Designing a minibinder against ATP synthase subunit delta

A protein surface that mixes oily and charged groups poses a double problem: a binder has to cover the nonpolar side chains while leaving each charge with water or a partner. The site considered here, on ATP synthase subunit delta from Helicobacter hepaticus, was of this kind, with leucine, isoleucine and phenylalanine lying among lysines and acids.

The target sequence was: MFNIISKKYTQALVDSGSNLDETLSILKGLSLALKDKRNADIIASPFLSKTQKEQFLLESVGKVDMKLQNFFRLLAQSDRILLIPYISDELERRLLARKKEYAATLTAKESLDTKTLEKIQDSLAKKLGVKLSIKQRLSEVDGIKLSVEDLGIEVSFSKERFSNDLKHHILKAL

The starting binder, with 66 residues and three helices, was: SSESEVLDEFEDLLEELKEAKENGESEEAVAAIYEKIEEFAEENSEKDPIAFEIFGLLFIIEFLLD

Computed backbone of the complex, before any changes:
């Protein structure tokens, strides 16, 4: 599971004493750049050495502090530059947790407007007593799901489940 | 909202239920609101499935999640 490896690299960044907010900004930029097939192909190429990939990476980020340069060298020499998106996501989750702010993922078949997302976010945040940062993910499967991975929370809904639950509450009140 | 009057009505019913519970209204009054919700859902869940799903999620968060 690449999740374990990405967590180890993220812990090394946290332990390094680098400016983590600035580091996250740089990692997010690199993550976006790696979505470009041209850049991904360069990094995956068997015709480039690890040192050449390292140089490409360091040139792409420009001037950064020595600790962060050494981190990128470590990734390149381990052939793990493509883990940067996963490291970025893990670092973001850790920084949010320091602020008692957690990432929430809403999964639905269609995109919801911002006002609706804020209602859902605020309802769950109030119930849990934390700050939430909600993001959408589209799914081909029917239904709606809201999860907060770092708190171990998942809320899902189906029409059949709701009808059964509602009947139960009516009978209980009688 | 502008996309769904169904969602707006569901949200109004949720607020009615919330207020009834907060005010300590009778079990009969609360049950009557649940019946309104069930009737509205039966009439409208097929008309706007995403609005019904949003309502269902909000209902679970507000009343079923401990």
């Amino acid at each position: 599971m690449f999740n374990i490896i990405s967590k180890k690299y993220t812990q090394a960044l946290v332990d390094s004493g680098s400016n983590l907010d600035e580091t996250l900004s740089i990692l997010k930029g690199l993550s976006l750049a790696l979505k470009d097939k041209r850049n991904a192909d360069i990094i995956a190429s068997p015709f480039l050495s690890k040192t050449q990939k390292e140089q490409f990476l360091l040139e792409s980020v420009g001037k950064v502090d020595m600790k962060l340069q050494n981190f990128f060298r470590l990734l390149a020499q381990s052939d793990r530059i493509l883990l940067i998106p996963y490291i970025s996501d893990e670092l973001e989750r850790r920084l949010l947790a320091r602020k008692k702010e957690y990432a929430a993922t809403l999964t639905a078949k269609e995109s919801l407007d911002t006002k609706t997302l804020e209602k859902i976010q605020d309802s769950l945040a109030k119930k849990l007593g934390v700050k939430l940062s909600i993001k959408q993910r589209l799914s081909e499967v029917d239904g709606i799901k809201l999860s907060v991975e770092d708190l171990g929370i998942e809320v899902s809904f189906s029409k059949e489940r709701f009808s059964n639950d509602l009947k139960h509450h009516i009978l209980k009140a009688l | 909202s502008s996309e769904s009057e169904v969602l707006d009505e569901f949200e109004d019913l949720l607020e009615e239920l919330k207020e009834a519970k907060e005010n300590g209204e009778s079990e009969e009054a609360v049950a009557a609101i649940y019946e309104k919700i069930e009737e509205f859902a039966e009439e409208n869940s097929e008309k706007d499935p995403i609005a019904f799903e949003i309502f269902g999620l909000l209902f679970i968060i507000e009343f079923l999640l401990d």

Nothing was measured in a laboratory: all structures were predicted, and each effect was judged by a computed score for the interface. Every mutant was made from the current lead, the best design up to that point, and compared with it. Below, residues numbered up to 66 belong to the binder and those above 100 to the target.

Glu46Trp/Ile50Asn/Leu58Lys was predicted to weaken binding and was dropped. In helix 3, Ile50 had rested against the target's Glu110 and Leu112, and Leu58 against Ile120, while Glu46 in helix 2 had grazed Lys159. The mutant could not be placed reliably on the target. Putting polar groups beside nonpolar partners was a plausible cost, but no single change could be blamed.

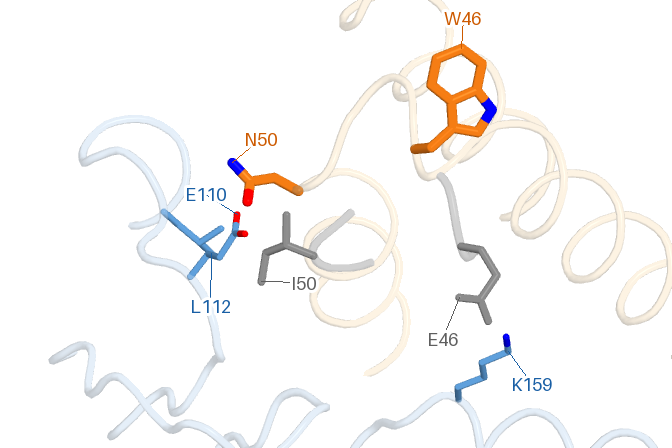
Ile50Asn and Glu46Trp are shown with old side chains in gray, new ones in orange, and target Glu110, Leu112 and Lys159 in blue. Here and below, any dashes link polar atoms that lie close in one sampled model; the text goes by what most predictions agree on, which may be fewer bonds.

Glu38Phe/Phe55Leu left computed binding about level, so the starting design stayed. Phe38 in helix 2 lay against the target's Leu166, as the glutamate had. In helix 3, Leu55 lost the contact with Phe162, while Phe59 gained one with Leu166, perhaps in compensation.

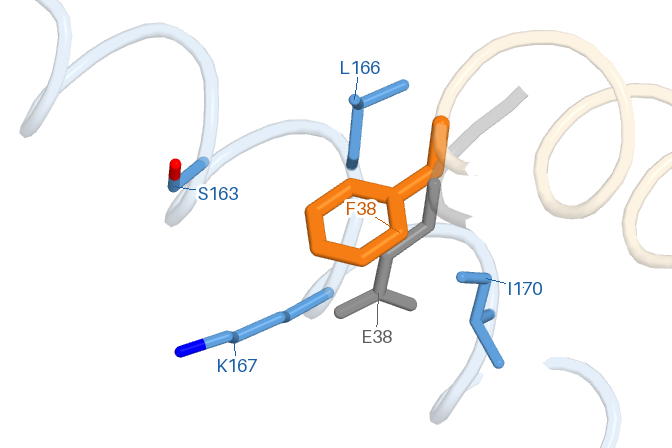
Glu38Phe is shown beside target Ser163, Leu166, Lys167 and Ile170.

Glu11Val/Tyr34Ala/Leu64Val was roughly equivalent by the score and was not kept. Position 11 in helix 1 gave up its salt bridge to Lys119. In helix 2, Tyr34 had covered Leu166, His169 and Ile170, whereas alanine reached only Ile170, and Val64 in helix 3 let go of His169. These contacts were either dispensable here or offset by new packing of Leu7 against Thr116 and Lys119.

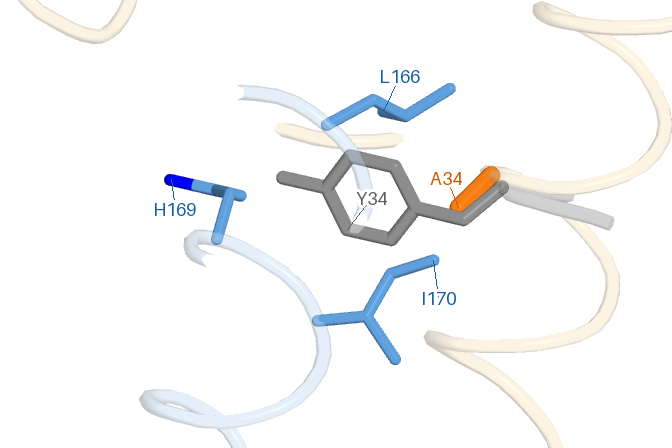
Tyr34Ala is shown with target Leu166, His169 and Ile170.

With Ile60Tyr/Ile61Tyr, computed binding went down sharply. These helix 3 isoleucines had fitted against the target, Ile60 at Val155 and Phe157, and Ile61 at Ser123 and Leu124. No trustworthy complex emerged for the mutant, suggesting that at least one of the bulky, polar-tipped rings could not be accommodated.

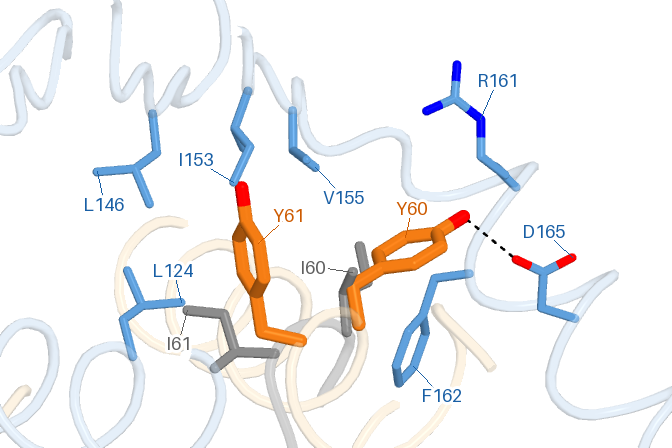
Ile60Tyr and Ile61Tyr appear among target Leu124, Leu146, Val155 and Phe162.

Glu38Phe/Ile50Arg/Phe59Tyr was predicted to strengthen binding and became the current lead. The binder shifted, and Phe38 reached Phe162 as well as Leu166. Arg50 kept the contacts with Glu110 and Leu112, now offering a positive charge near the acid. Position 59 in helix 3 moved from Phe162 to Phe157, and its new hydroxyl formed a hydrogen bond with Asp165. These polar matches may have helped, although the three changes were not separated.

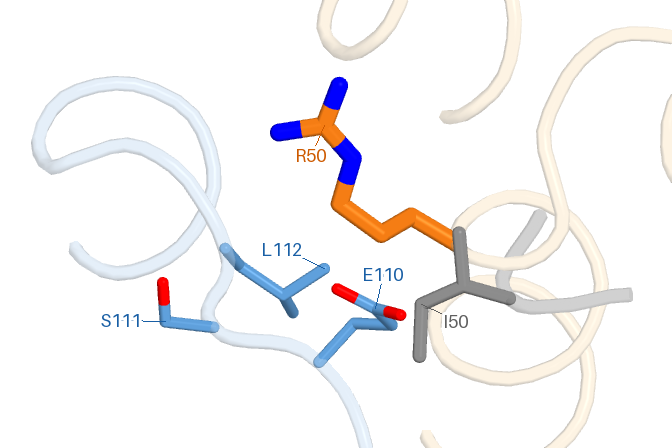
Ile50Arg is shown beside target Glu110, Ser111 and Leu112.

Glu28Val/Ile61Phe was inferior by the score. Position 28 in helix 2 only brushed Ala173 in either form. Ile61 had lain against Ser123, Leu124 and Lys127, whereas phenylalanine reached Leu124, Leu128, Leu132 and Leu146. Meanwhile Tyr34 lost Leu166 and Leu57 lost Ile144, so the larger ring may have won its contacts at the expense of the fit elsewhere.

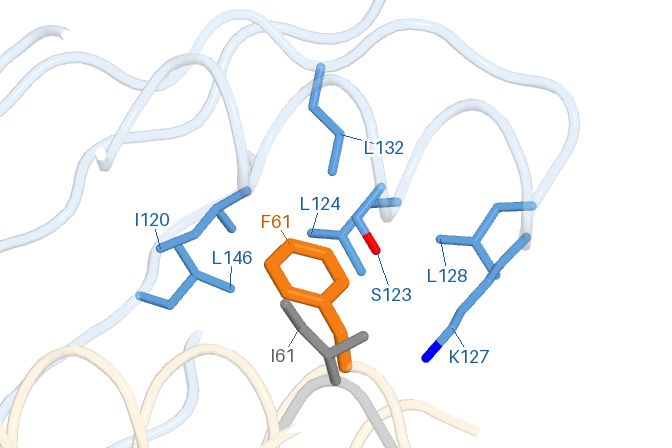
Ile61Phe appears among target Leu124, Leu128, Leu132 and Leu146.

Ala31Ile/Glu53Tyr was expected to reduce affinity greatly. Ile31 in helix 2 turned a glancing contact with Ala173 into a firm one. Glu53 in helix 3 had touched Ala108, Glu110 and Ile144 and hydrogen-bonded to the Glu110 backbone. Tyrosine lost that bond and lay against Gly143, Ile144 and Lys159, possibly too bulky a replacement for a flexible polar side chain.

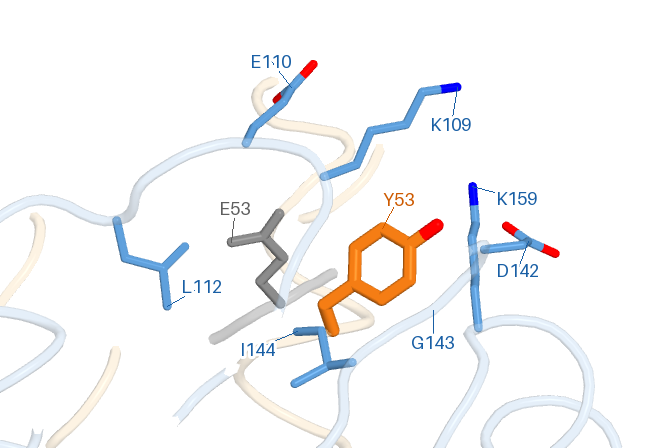
Glu53Tyr is shown with target Glu110, Gly143, Ile144 and Lys159.

Gly56Ile/Ile61Trp was far inferior by the score. Gly56 in helix 3 had just skimmed Ile144 and Phe157, and Ile61 had met Ser123, Leu124 and Lys127. The mutant had no dependable bound position. Both changes added volume to the binding face, making crowding a likely explanation.

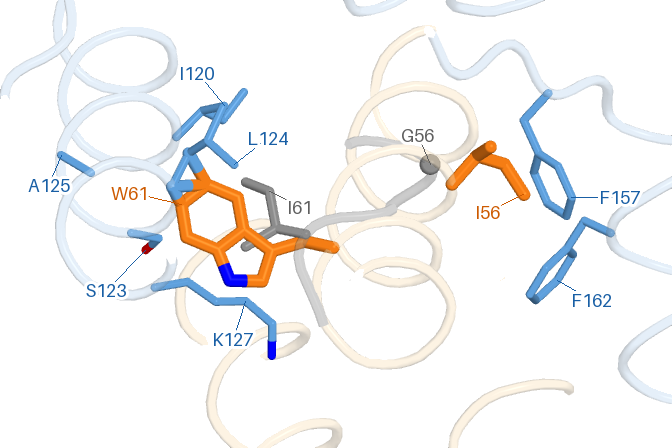
Gly56Ile and Ile61Trp appear with target Ser123, Leu124, Lys127 and Phe157.

For Glu28Phe/Tyr34Glu, computed binding went down. The binder shifted, and position 28 traded its faint contact with Ala173 for packing against Leu174. Tyr34 had covered Leu166 and hydrogen-bonded to His169, but glutamate touched only Ile170. Since alanine had been tolerated there earlier, the new charge or Phe28 seemed a likelier cause than loss of the ring alone.

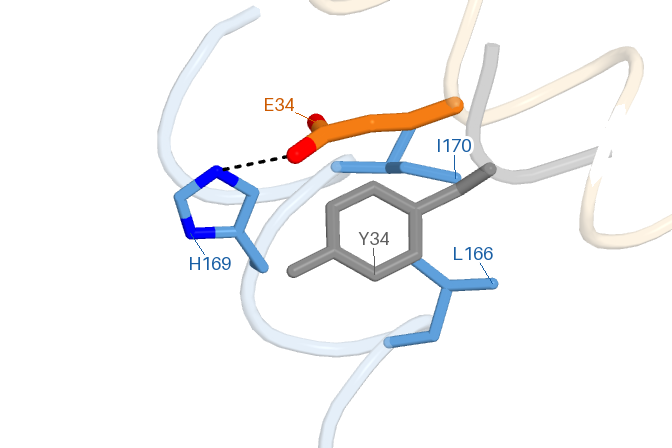
Tyr34Glu is shown beside target Leu166, His169 and Ile170.

Arg50Gln/Phe52Tyr/Glu53Gln, all in helix 3, was expected to reduce affinity and was set aside. Gln50 kept Leu112 but left Glu110, and Tyr52 kept Phe157 and Lys159 but left Ser158. Gln53 retained only Ile144. Positions 50 and 53 had thus both released Glu110, which may have loosened the hold on that target loop.

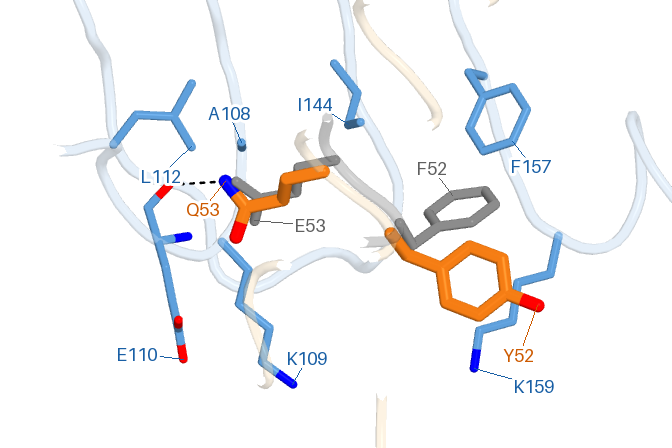
Phe52Tyr and Glu53Gln appear with target Glu110, Ile144, Phe157 and Lys159.

Leu7Ser/Gly56Trp was predicted to weaken binding markedly. Leu7 in helix 1 had leaned on Lys119 and Ile120, whereas serine made no lasting contact. Trp56 pressed against Phe157 and Phe162, where glycine had hardly touched the target. Both mutants that enlarged position 56 fared badly, hinting at limited room, though each carried a second change.

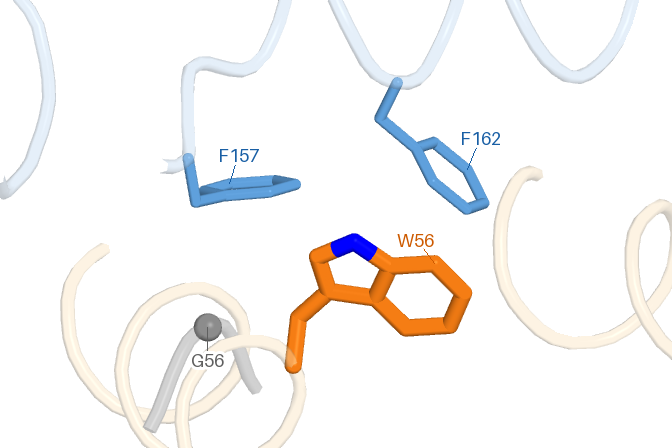
Gly56Trp is shown near target Phe157 and Phe162, with the old binder overlaid on the new pose.

Phe52Tyr/Glu53Gln was expected to enhance affinity, and this mutant became the current lead. In a shifted pose, Tyr52 exchanged Ser158 for Phe162 while keeping Phe157 and Lys159. Gln53 left Ala108 and Glu110 to lie against Ile144 and Phe157, nonpolar neighbours that should suit an amide better than a charge. Phe10 also gained Phe162, and Glu11 formed a salt bridge with Lys119. Only Arg50 distinguished this mutant from Arg50Gln/Phe52Tyr/Glu53Gln, so arginine was favored over glutamine in this background.

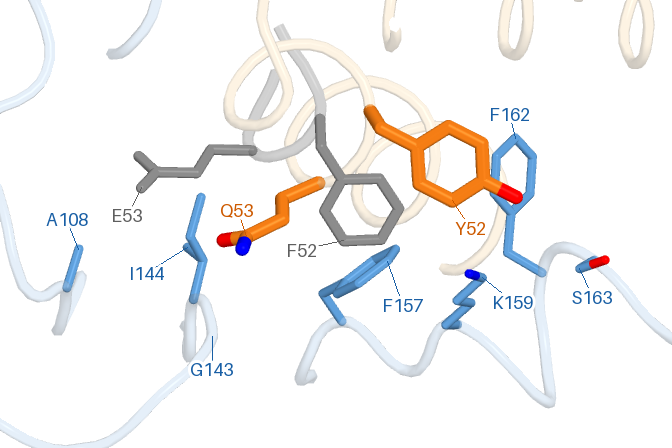
Phe52Tyr and Glu53Gln are shown among target Ile144, Phe157, Lys159 and Phe162.

With Ser45Glu/Arg50Gln, computed binding went up, and both changes were carried forward. Ser45 in helix 2 had lacked a stable partner, but glutamate formed a salt bridge with Lys159. Gln50 gave up arginine's salt bridge to Glu110 and its contact with Leu112, yet kept a hydrogen bond to the Glu110 backbone. Gln53 gained one to the Ile144 backbone. This sequence differed from the inferior Arg50Gln/Phe52Tyr/Glu53Gln mutant only by Glu45, which therefore earned the credit, probably through its new charge pair.

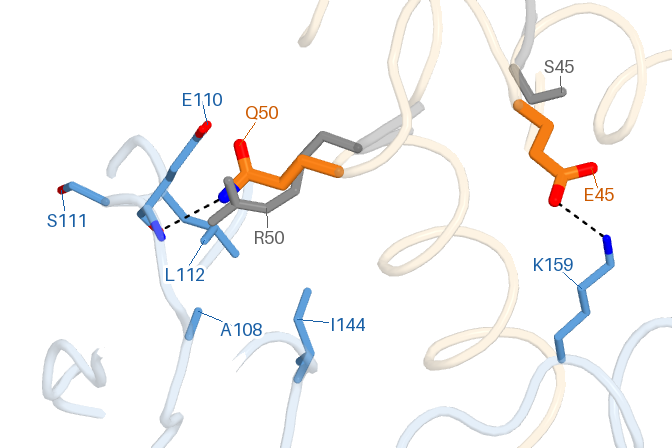
Ser45Glu and Arg50Gln appear with target Glu110, Leu112 and Lys159.

Val30Ile/Glu35Arg/Leu57Ile was expected to leave affinity about the same and was not adopted. In helix 2, position 30 stayed clear of the target, and position 35 touched Ile170 with either charge. In helix 3, Leu57 had met Ile120 and Val155, while isoleucine met Ile144, Val155, Ser156 and Phe157, apparently an even trade.

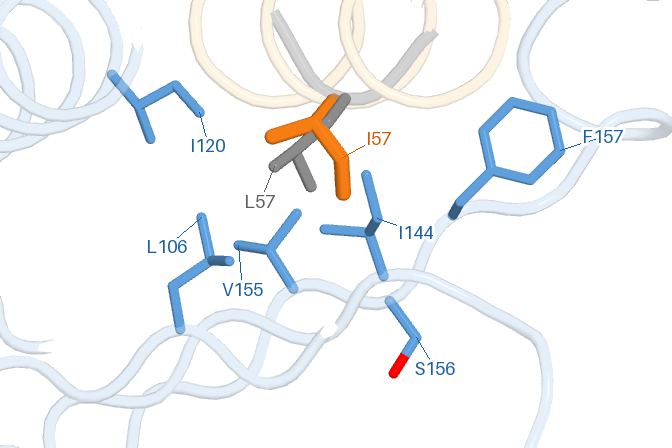
Leu57Ile is shown among target Ile120, Ile144, Val155 and Phe157.

Ser4Lys/Glu28Lys made no clear difference by the score, and the current lead stood. Position 4 in helix 1 lost a hydrogen bond to Lys115, and position 28 lost its marginal contact with Ala173. Neither lysine found a partner, suggesting that these peripheral contacts mattered little.

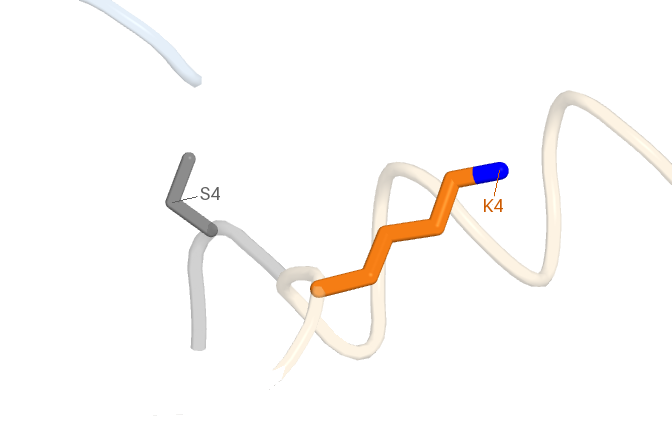
Ser4Lys is shown with the old binder overlaid on the new pose and no target residue near enough to draw.

Phe10Trp/Tyr59Leu sent computed binding down steeply. Phe10 in helix 1 had rested on Phe162, which tryptophan scarcely reached. Leu59 preserved tyrosine's contacts with Phe162 and Leu166 but could not hydrogen-bond to Asp165. Either loss, or both, could have been responsible.

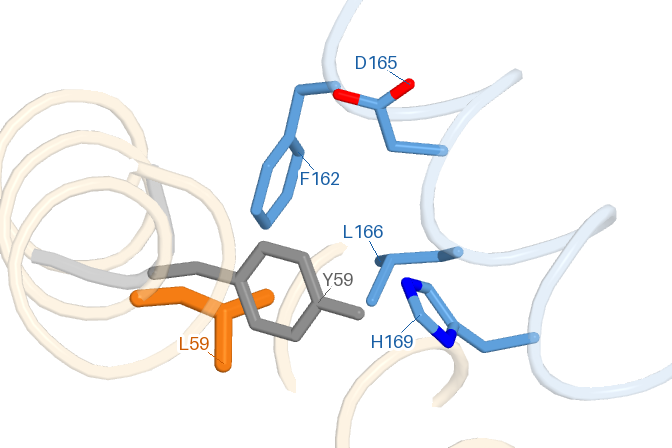
Tyr59Leu appears beside target Phe162, Asp165 and Leu166.

Leu7Gln/Tyr34His was greatly inferior by the score. Leu7 had packed against Thr116 and Lys119, whereas glutamine offered only a hydrogen bond to Thr116. His34 kept Leu166 and His169 and added Ile170, so its contacts did not explain the result. Asp8 lost its salt bridge to Lys119 and Phe10 left Phe162. Together with the serine mutant, this suggested that a polar residue at position 7 unsettled the docking of helix 1.

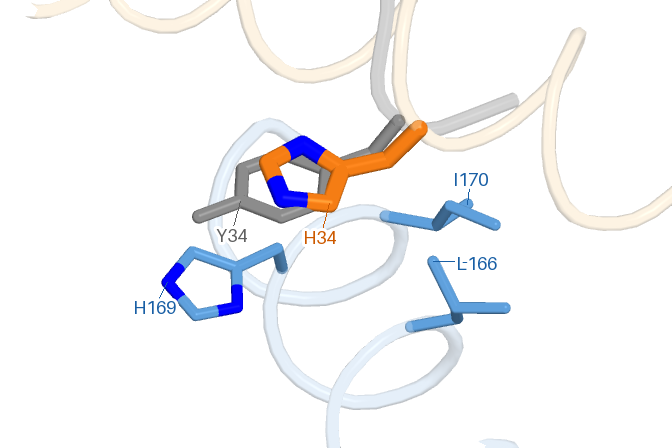
Tyr34His is shown with target Leu166, His169 and Ile170.

The best design overall carried Glu38Phe/Ser45Glu/Ile50Gln/Phe52Tyr/Glu53Gln/Phe59Tyr. It was far superior to the start by the score, and its interface was predicted with confidence.

Its sequence was: SSESEVLDEFEDLLEELKEAKENGESEEAVAAIYEKIFEFAEENEEKDPQAYQIFGLLYIIEFLLD

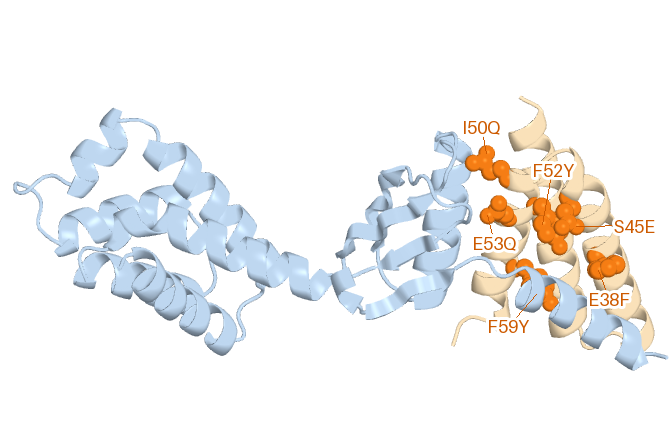
The whole final complex is shown with the target in pale blue, the binder in pale orange, and side chains that differ from the start as orange spheres.

For this target, the predictions favored a nonpolar face on helix 3, with Ile54, Leu57, Leu58, Ile60 and Ile61 spanning the target's Leu112, Ile120, Leu124, Val155 and Phe157. Aromatic rings at binder positions 10, 38, 52 and 59 covered the patch around Phe162 and Leu166, and Leu7 supplied packing from helix 1. Around this core they favored polar groups with definite partners: an acid at 45 for Lys159, a tyrosine hydroxyl at 59 for Asp165, an amide at 53 for the Ile144 backbone, and arginine at 50 for Glu110, or glutamine when Glu45 was present.

The predictions disfavored mutants with extra bulk at 56, 60 or 61, a ring at 53, or a polar residue at 7 or 58, although these warnings rested on combined changes. More contacts were no guarantee of stronger predicted binding, and the favored designs kept the core side chains compact while pairing the charges around them.